# Side-chain replacements in a nanobody against an Achromobacter DUF2917 protein

The surface covered by the nanobody was a patch of strands and loops on a DUF2917 domain-containing protein from Achromobacter, mixing acidic side chains with aromatic and aliphatic ones. All structures and binding effects described here were predicted from modelled interfaces, and none was measured.

Target sequence: MSFRLADGSTMLLKHALGVRIVCHAGTLWLSEYQRFDDSVLQAGDSITVGSDRDVVLSGLPDAQVALISQ

Starting nanobody: EVQLVESGGGQVETGGSLRLSCQASGSVSSIERTAWFRQRPGKEREFVATISRSGRSITYGSSVKGRFTISRDNAKSTVYLQMNSLKPEDTAVYYCYAKLIEGDSWGQGTQVTVSS

Modelled complex:
Amino acid sequence: MSFRLADGSTMLLKHALGVRIVCHAGTLWLSEYQRFDDSVLQAGDSITVGSDRDVVLSGLPDAQVALISQ
Amino acid sequence: EVQLVESGGGQVETGGSLRLSCQASGSVSSIERTAWFRQRPGKEREFVATISRSGRSITYGSSVKGRFTISRDNAKSTVYLQMNSLKPEDTAVYYCYAKLIEGDSWGQGTQVTVSS
Repeated sequence: MSFRLADGSTMLLKHALGVRIVCHAGTLWLSEYQRFDDSVLQAGDSITVGSDRDVVLSGLPDAQVALISQ
Repeated sequence: EVQLVESGGGQVETGGSLRLSCQASGSVSSIERTAWFRQRPGKEREFVATISRSGRSITYGSSVKGRFTISRDNAKSTVYLQMNSLKPEDTAVYYCYAKLIEGDSWGQGTQVTVSS
């Protein structure tokens, strides 16, 4: 699934354990709710969600994002 | 509402250092993350560094890692960018950016010029 986060918008991912989050363009900001500090992804970076906590995604200010289930 | 004011820009020779400041005012307790971006001549705005509200999570862009340090002083509601080993390629307008619980805010920018 691919989408764009624009103008500093935010998205909440629930039950995302094992999902690979890919930043295709822009700057993507991601954090786990109430657990860890953030990660910042630039174009070409990815990260796989390592817990089942809620994940917050936000563009800084914009990002093109893909989510890959495995 | 949060207002951000950058300062500390100027001219410096290659190899020199500058420290940028970003002072926040208004609803500063609502800031979740603060970042620095820069726009080099003829280029798109690019990520430089970010620091979390707690100060515990810091990330740098690859082009500045090892040369720049982001830090914060909670008593002054200020985030700093210490820029060492400056190169002509670091010449840009540097912008402070705050991500809030709701929305975001940008500073007006400060010019940094690194002469060869």

Residues are numbered sequentially along each chain, without an antibody numbering scheme. Each trial was built on, and compared with, the best design up to that point, called the current lead.

## 1. Positions 29 and 33

The first trial changed S to F at position 29 and R to P at position 33, both in CDR1. The serine had no persistent contact, whereas the arginine lay against target W29 and formed a salt bridge with target D38. The pair was predicted to boost affinity and became the current lead.

Binder F29 remained unengaged, while P33 rested on target W29 and L60, a nonpolar setting suited to its ring. Binder S52 gained a hydrogen bond to target D38, perhaps offsetting the lost salt bridge, and several other contacts shifted. Neither replacement could be credited alone.

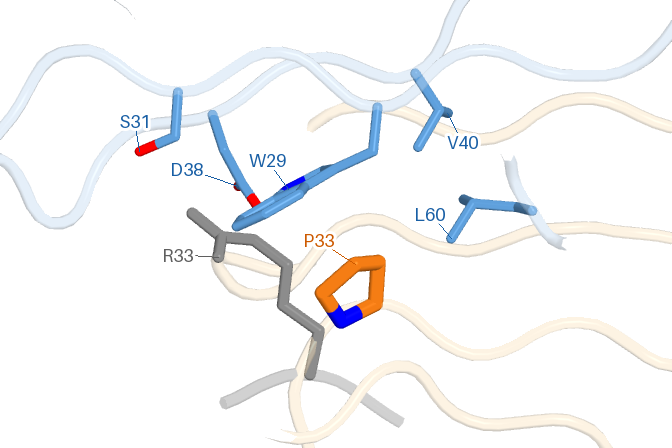
R to P at position 33 near target W29, D38 and L60, with the old side chain gray, the new one orange and target residues blue. Only one of the repeated predictions is pictured each time, with dashes for its possible hydrogen bonds; only those that persist from model to model count as bonds in the text.

## 2. Positions 53 and 57

In CDR2, R to H at position 53 accompanied S to P at position 57. The arginine had hydrogen-bonded to target S31 and the backbone of R35 and F36, and the serine to the backbone of target V40. Predicted binding deteriorated sharply, and no reliable complex emerged. Histidine lacks arginine's reach and proline cannot donate a hydrogen bond, so either could have been responsible.

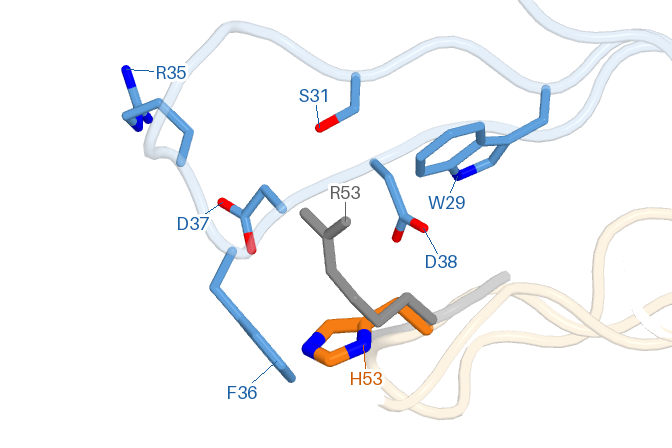
R to H at position 53, overlaid on the earlier pose, near target S31, R35 and F36.

## 3. Positions 32 and 56

This trial combined E to Y at position 32 in CDR1 with R to S at position 56 in CDR2. The glutamate had only grazed target W29, while the arginine formed a salt bridge with target D37. The computed verdict was a large improvement, and both replacements entered the current lead.

Binder Y32 found no lasting partner, and S56 hydrogen-bonded to target D37. Removing a negative charge near an acidic surface may have helped, but the contacts did not explain so large a gain.

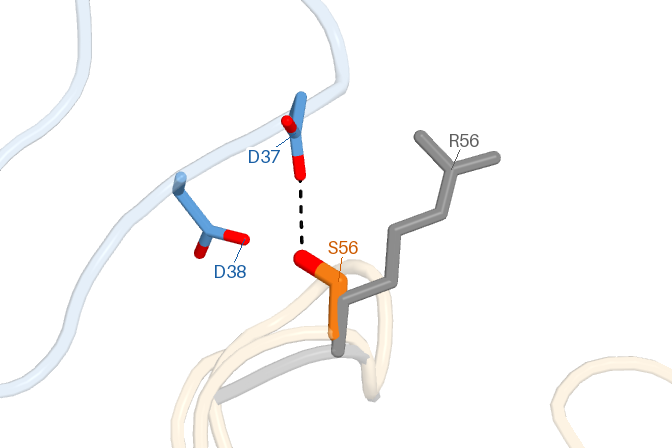
R to S at position 56 beside target D37 and D38.

## 4. Positions 51 and 97

I to A at position 51 in CDR2 was paired with Y to R at position 97 in CDR3. The isoleucine had brushed target V40, and the tyrosine lay against target L60 and P61. These replacements were expected to make binding much weaker, and the variant could not be placed with confidence. Arginine may have suited that nonpolar patch poorly, or alanine may have left CDR2 less well supported.

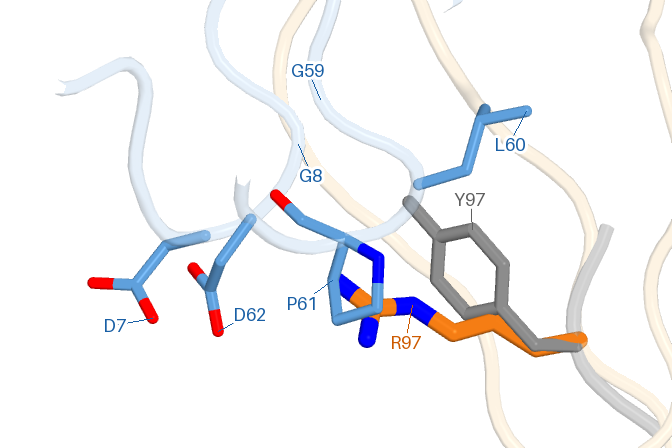
Y to R at position 97, overlaid on the earlier pose, near target L60 and P61.

## 5. Positions 53 and 54

Two CDR2 neighbours changed, R to N at position 53 and S to N at position 54. Both had touched target F36, with the arginine bonding to the target loop's backbone and the serine to target D37 and D38. The pair severely compromised predicted affinity, leaving no dependable binding mode. Asparagine is shorter than arginine and bulkier than serine, so it plausibly fitted neither site.

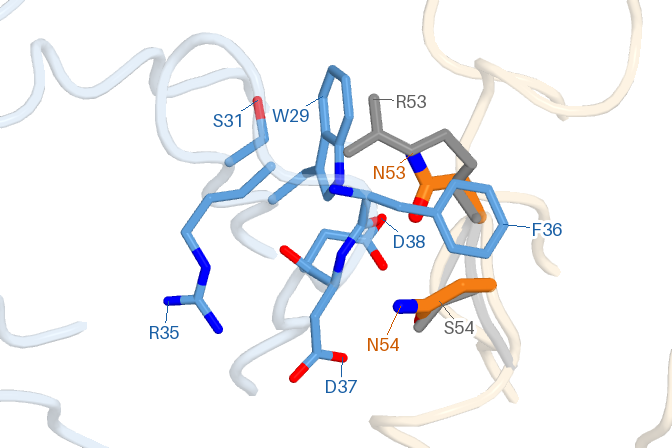
R to N at position 53 and S to N at position 54, overlaid on the earlier pose, near target R35 to D38.

## 6. Positions 52 and 97

S to G at position 52 came with Y to Q at position 97. The serine had hydrogen-bonded to target D38, and the tyrosine covered target L60 and P61. Modelled binding fell steeply, and the orientation on the target became uncertain. The loss of the serine hydroxyl, the aromatic ring or both could have accounted for this.

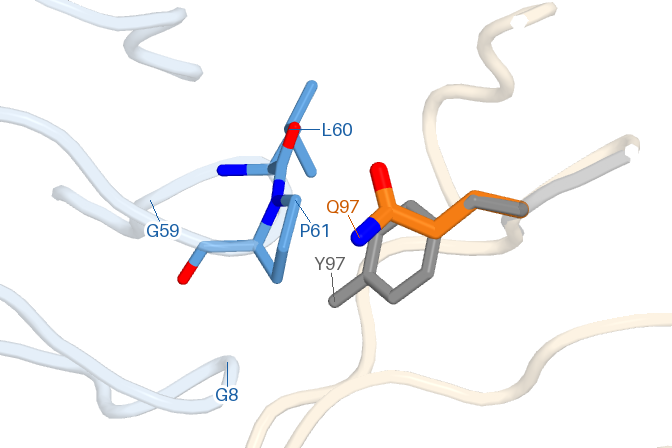
Y to Q at position 97, overlaid on the earlier pose, near target G59, L60 and P61.

## 7. Positions 54 and 104

S to N at position 54 was next combined with D to G at position 104 in CDR3. The serine had bonded to target D37 and D38, whereas the aspartate only skimmed target D7 and G8. The prediction was a major impairment, with no trustworthy complex. Suspicion fell on binder N54, shared with trial 5, although a glycine could also have loosened CDR3.

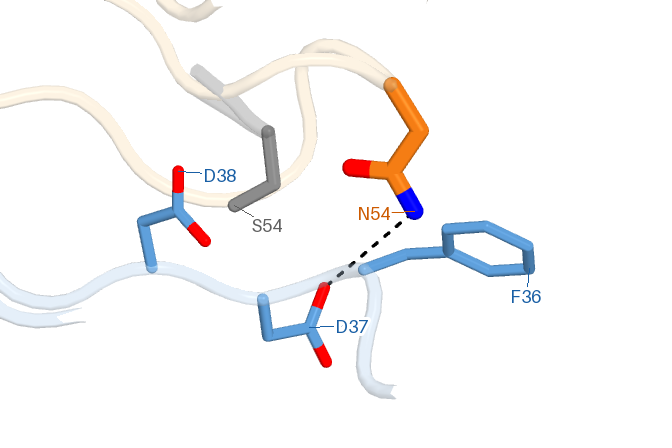
S to N at position 54 beside target F36, D37 and D38.

## 8. Positions 33 and 57

This trial introduced P to Y at position 33 and S to F at position 57. The proline had rested on target W29 and L60, and the serine touched target S39 and bonded to the backbone of V40. Binding was expected to be far weaker, and no convincing arrangement was found. Aromatic rings may have crowded these closely fitted sites.

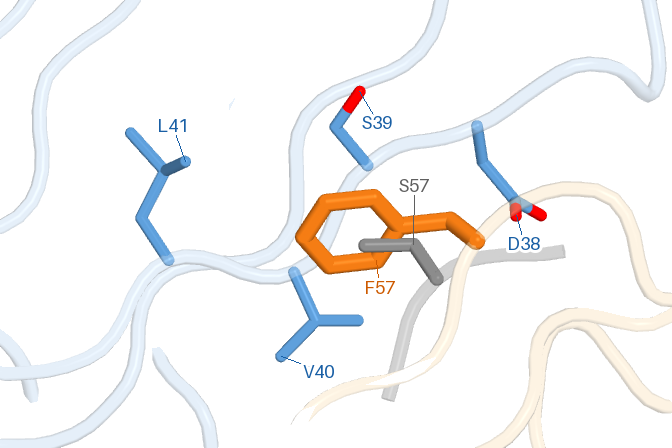
S to F at position 57 beside target D38 to L41.

## 9. Positions 53 and 97

R to E at position 53 was joined by Y to F at position 97. The arginine had engaged target R35, F36 and D38, and the tyrosine target L60 and P61. The pair was predicted to compromise affinity heavily, and the complex was left ill defined. Since phenylalanine keeps the ring, the likelier cause was glutamate, which lacks arginine's hydrogen-bond donors and brings negative charge near target D38.

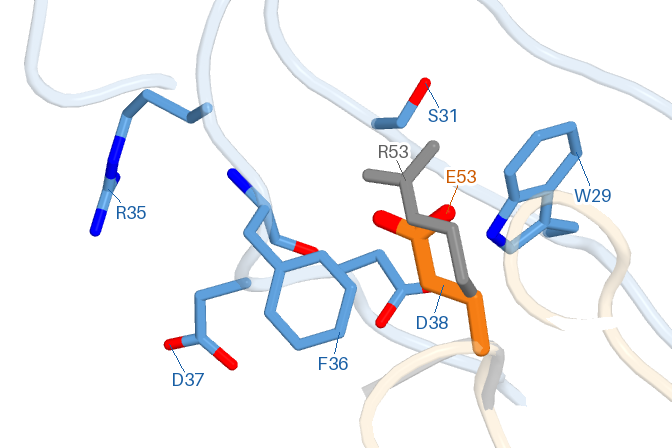
R to E at position 53, overlaid on the earlier pose, near target R35 to D38.

## 10. Position 104

The only replacement was D to R at position 104, where the aspartate had marginal contact with target D7 and G8. Computed binding deteriorated greatly.

The arginine did form a salt bridge with target D7. However, binder K99 lost its hydrogen bond to the backbone of target G8, and binder F47 and R53 lost packing against target Q42 and D38, respectively. The new charge pair apparently came at the expense of the wider fit.

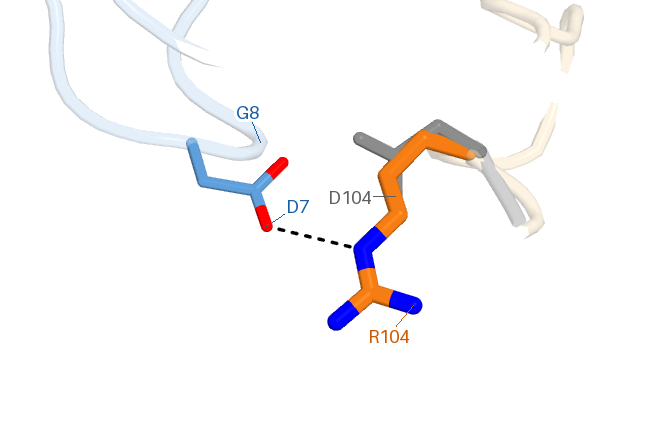
D to R at position 104 beside target D7 and G8.

## 11. Position 54

S to D at position 54 altered the serine that lay against target F36 and bonded to D37 and D38. The modelled verdict was severe impairment, without a credible bound structure. This single replacement showed that the position mattered in itself. A small hydroxyl probably suited the site, whereas aspartate added bulk and faced like charges.

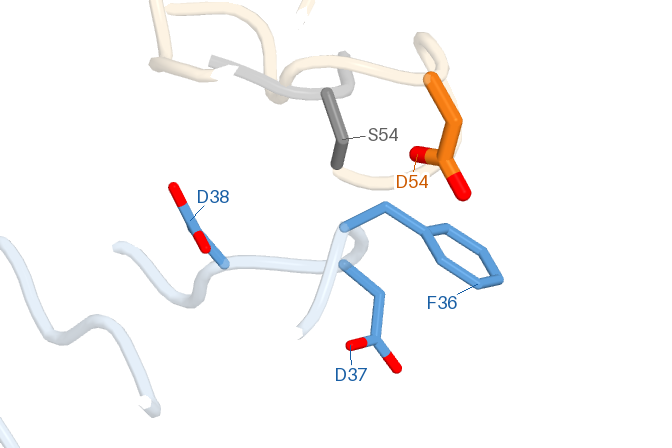
S to D at position 54 beside target F36, D37 and D38.

## 12. Position 59

T to R at position 59 changed a CDR2 residue lying against target V40 and Q42. It was expected to make binding tighter and was carried into the current lead.

The arginine kept those contacts and reached target D45 to form a salt bridge, although binder F47 lost touch with target Q42. Its long side chain probably helped by adding a charge pair while preserving the local packing.

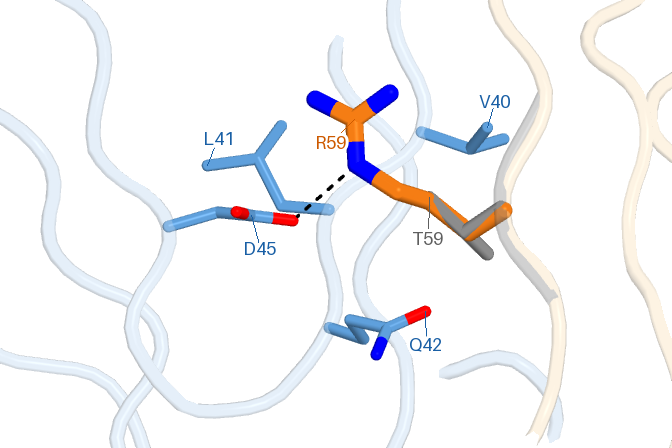
T to R at position 59 beside target V40, Q42 and D45.

## 13. Positions 52 and 54

S to P at position 52 and S to K at position 54 replaced serines that both hydrogen-bonded to target D38. Together they strongly compromised predicted affinity.

Binder P52 still touched target D38 and K54 kept a backbone bond to it, but the side-chain hydrogen bonds vanished. Binder R53 also lost its bonds to the backbone of target R35 and F36. New contacts from binder Y32 and G55 did not compensate, suggesting that well-placed hydroxyls mattered more here than positive charge.

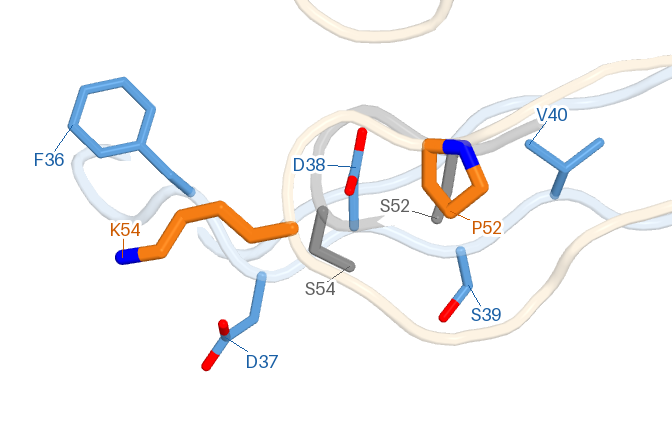
S to P at position 52 and S to K at position 54 beside target F36 to V40.

## 14. Positions 59 and 101

R to T at position 59 was combined with I to G at position 101 in CDR3. The arginine had paired with target D45, while the isoleucine had no regular partner. Predicted binding deteriorated.

Binder T59 hydrogen-bonded to target Q42 but no longer reached D45, and G101 remained unengaged. Losing the salt bridge was the likely cause, consistent with trial 12, though the glycine may have contributed.

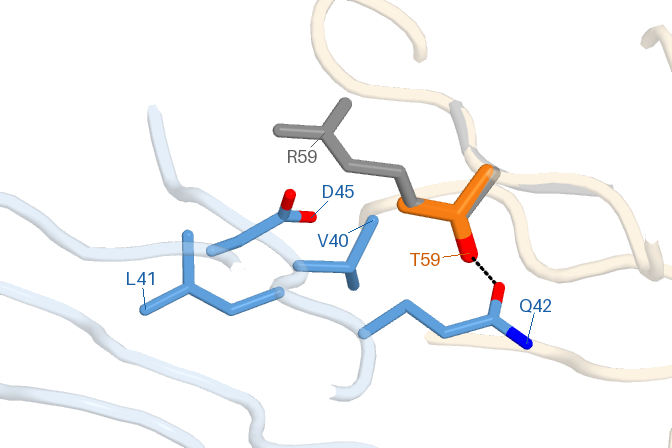
R to T at position 59 beside target V40, Q42 and D45.

## 15. Positions 54 and 59

S to T at position 54 accompanied R to Y at position 59. The serine had bonded to target D37 and D38, and the arginine to target D45. The computed result was a large impairment.

Binder Y59 hydrogen-bonded to target D45 and the backbone of V40, but offered no charge. Binder T54 kept target D38, yet both it and S56 lost their bonds to target D37. Even an extra methyl group may have disturbed the loop, although the two effects were not separated.

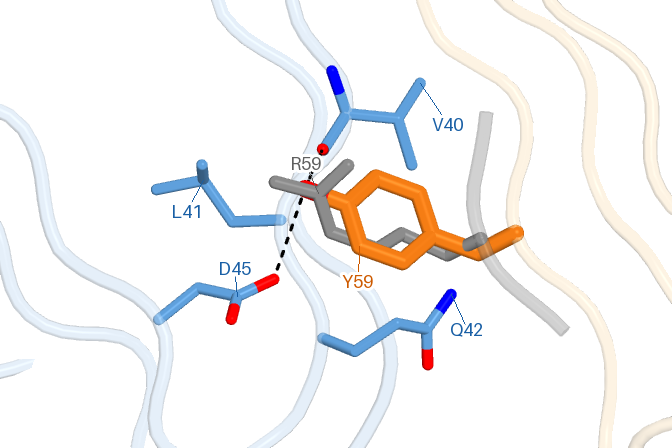
R to Y at position 59 beside target V40, Q42 and D45.

## 16. Positions 33 and 58

P to M at position 33 was paired with I to L at position 58 in CDR2. The proline had sat on target W29 and L60, and the isoleucine scarcely met target V40. Binding was expected to be much weaker, and no reliable placement emerged. As in trial 8, losing proline's compact, rigid ring was a plausible but unisolated cause.

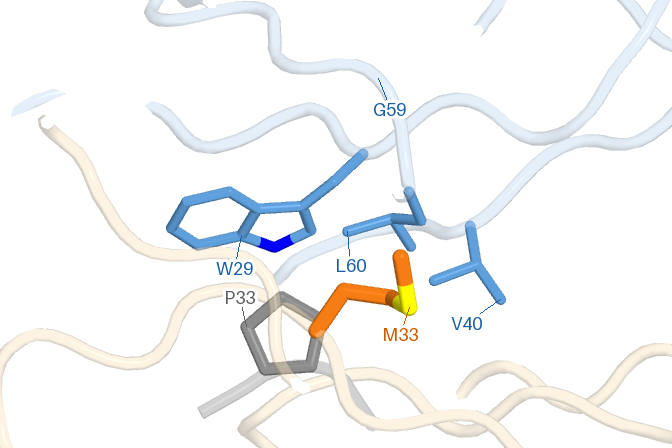
P to M at position 33, overlaid on the earlier pose, near target W29, V40 and L60.

## The best design and the target's preferences

The best design came from trial 12. It carried S to F at position 29, E to Y at 32, R to P at 33, R to S at 56 and T to R at 59. It was predicted to bind far better than the starting nanobody, through a confidently modelled interface.

Final nanobody: EVQLVESGGGQVETGGSLRLSCQASGSVFSIYPTAWFRQRPGKEREFVATISRSGSSIRYGSSVKGRFTISRDNAKSTVYLQMNSLKPEDTAVYYCYAKLIEGDSWGQGTQVTVSS

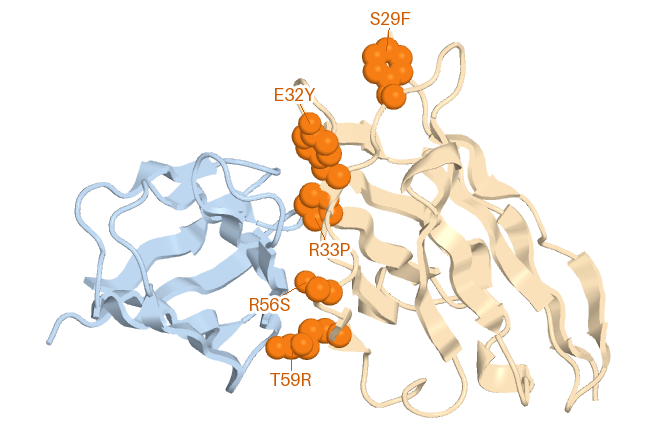
The final complex, with the target pale blue, the binder pale orange and side chains that differ from the start as orange spheres.

The predictions favored an interface centred on CDR2. Small hydroxyl-bearing serines at binder positions 52, 54 and 56 served target D37 and D38, while S57 bonded to the backbone of target V40. Arginine was preferred at position 53, for the backbone of target R35 and F36, and at 59, for target D45. Nearby, compact binder P33 covered target W29 and L60, aromatic F37, Y97 and W106 met target P61, and K99 bonded to target G8 and S58.

The predictions argued against larger or acidic residues at binder position 54 and against arginine at 104. Less directly, because those replacements came in pairs, they disfavored bulk at 33 and 57 and giving up S52, R53 or Y97. Despite the acidic surface, added positive charge was favored only where it left the central hydrogen-bond network intact.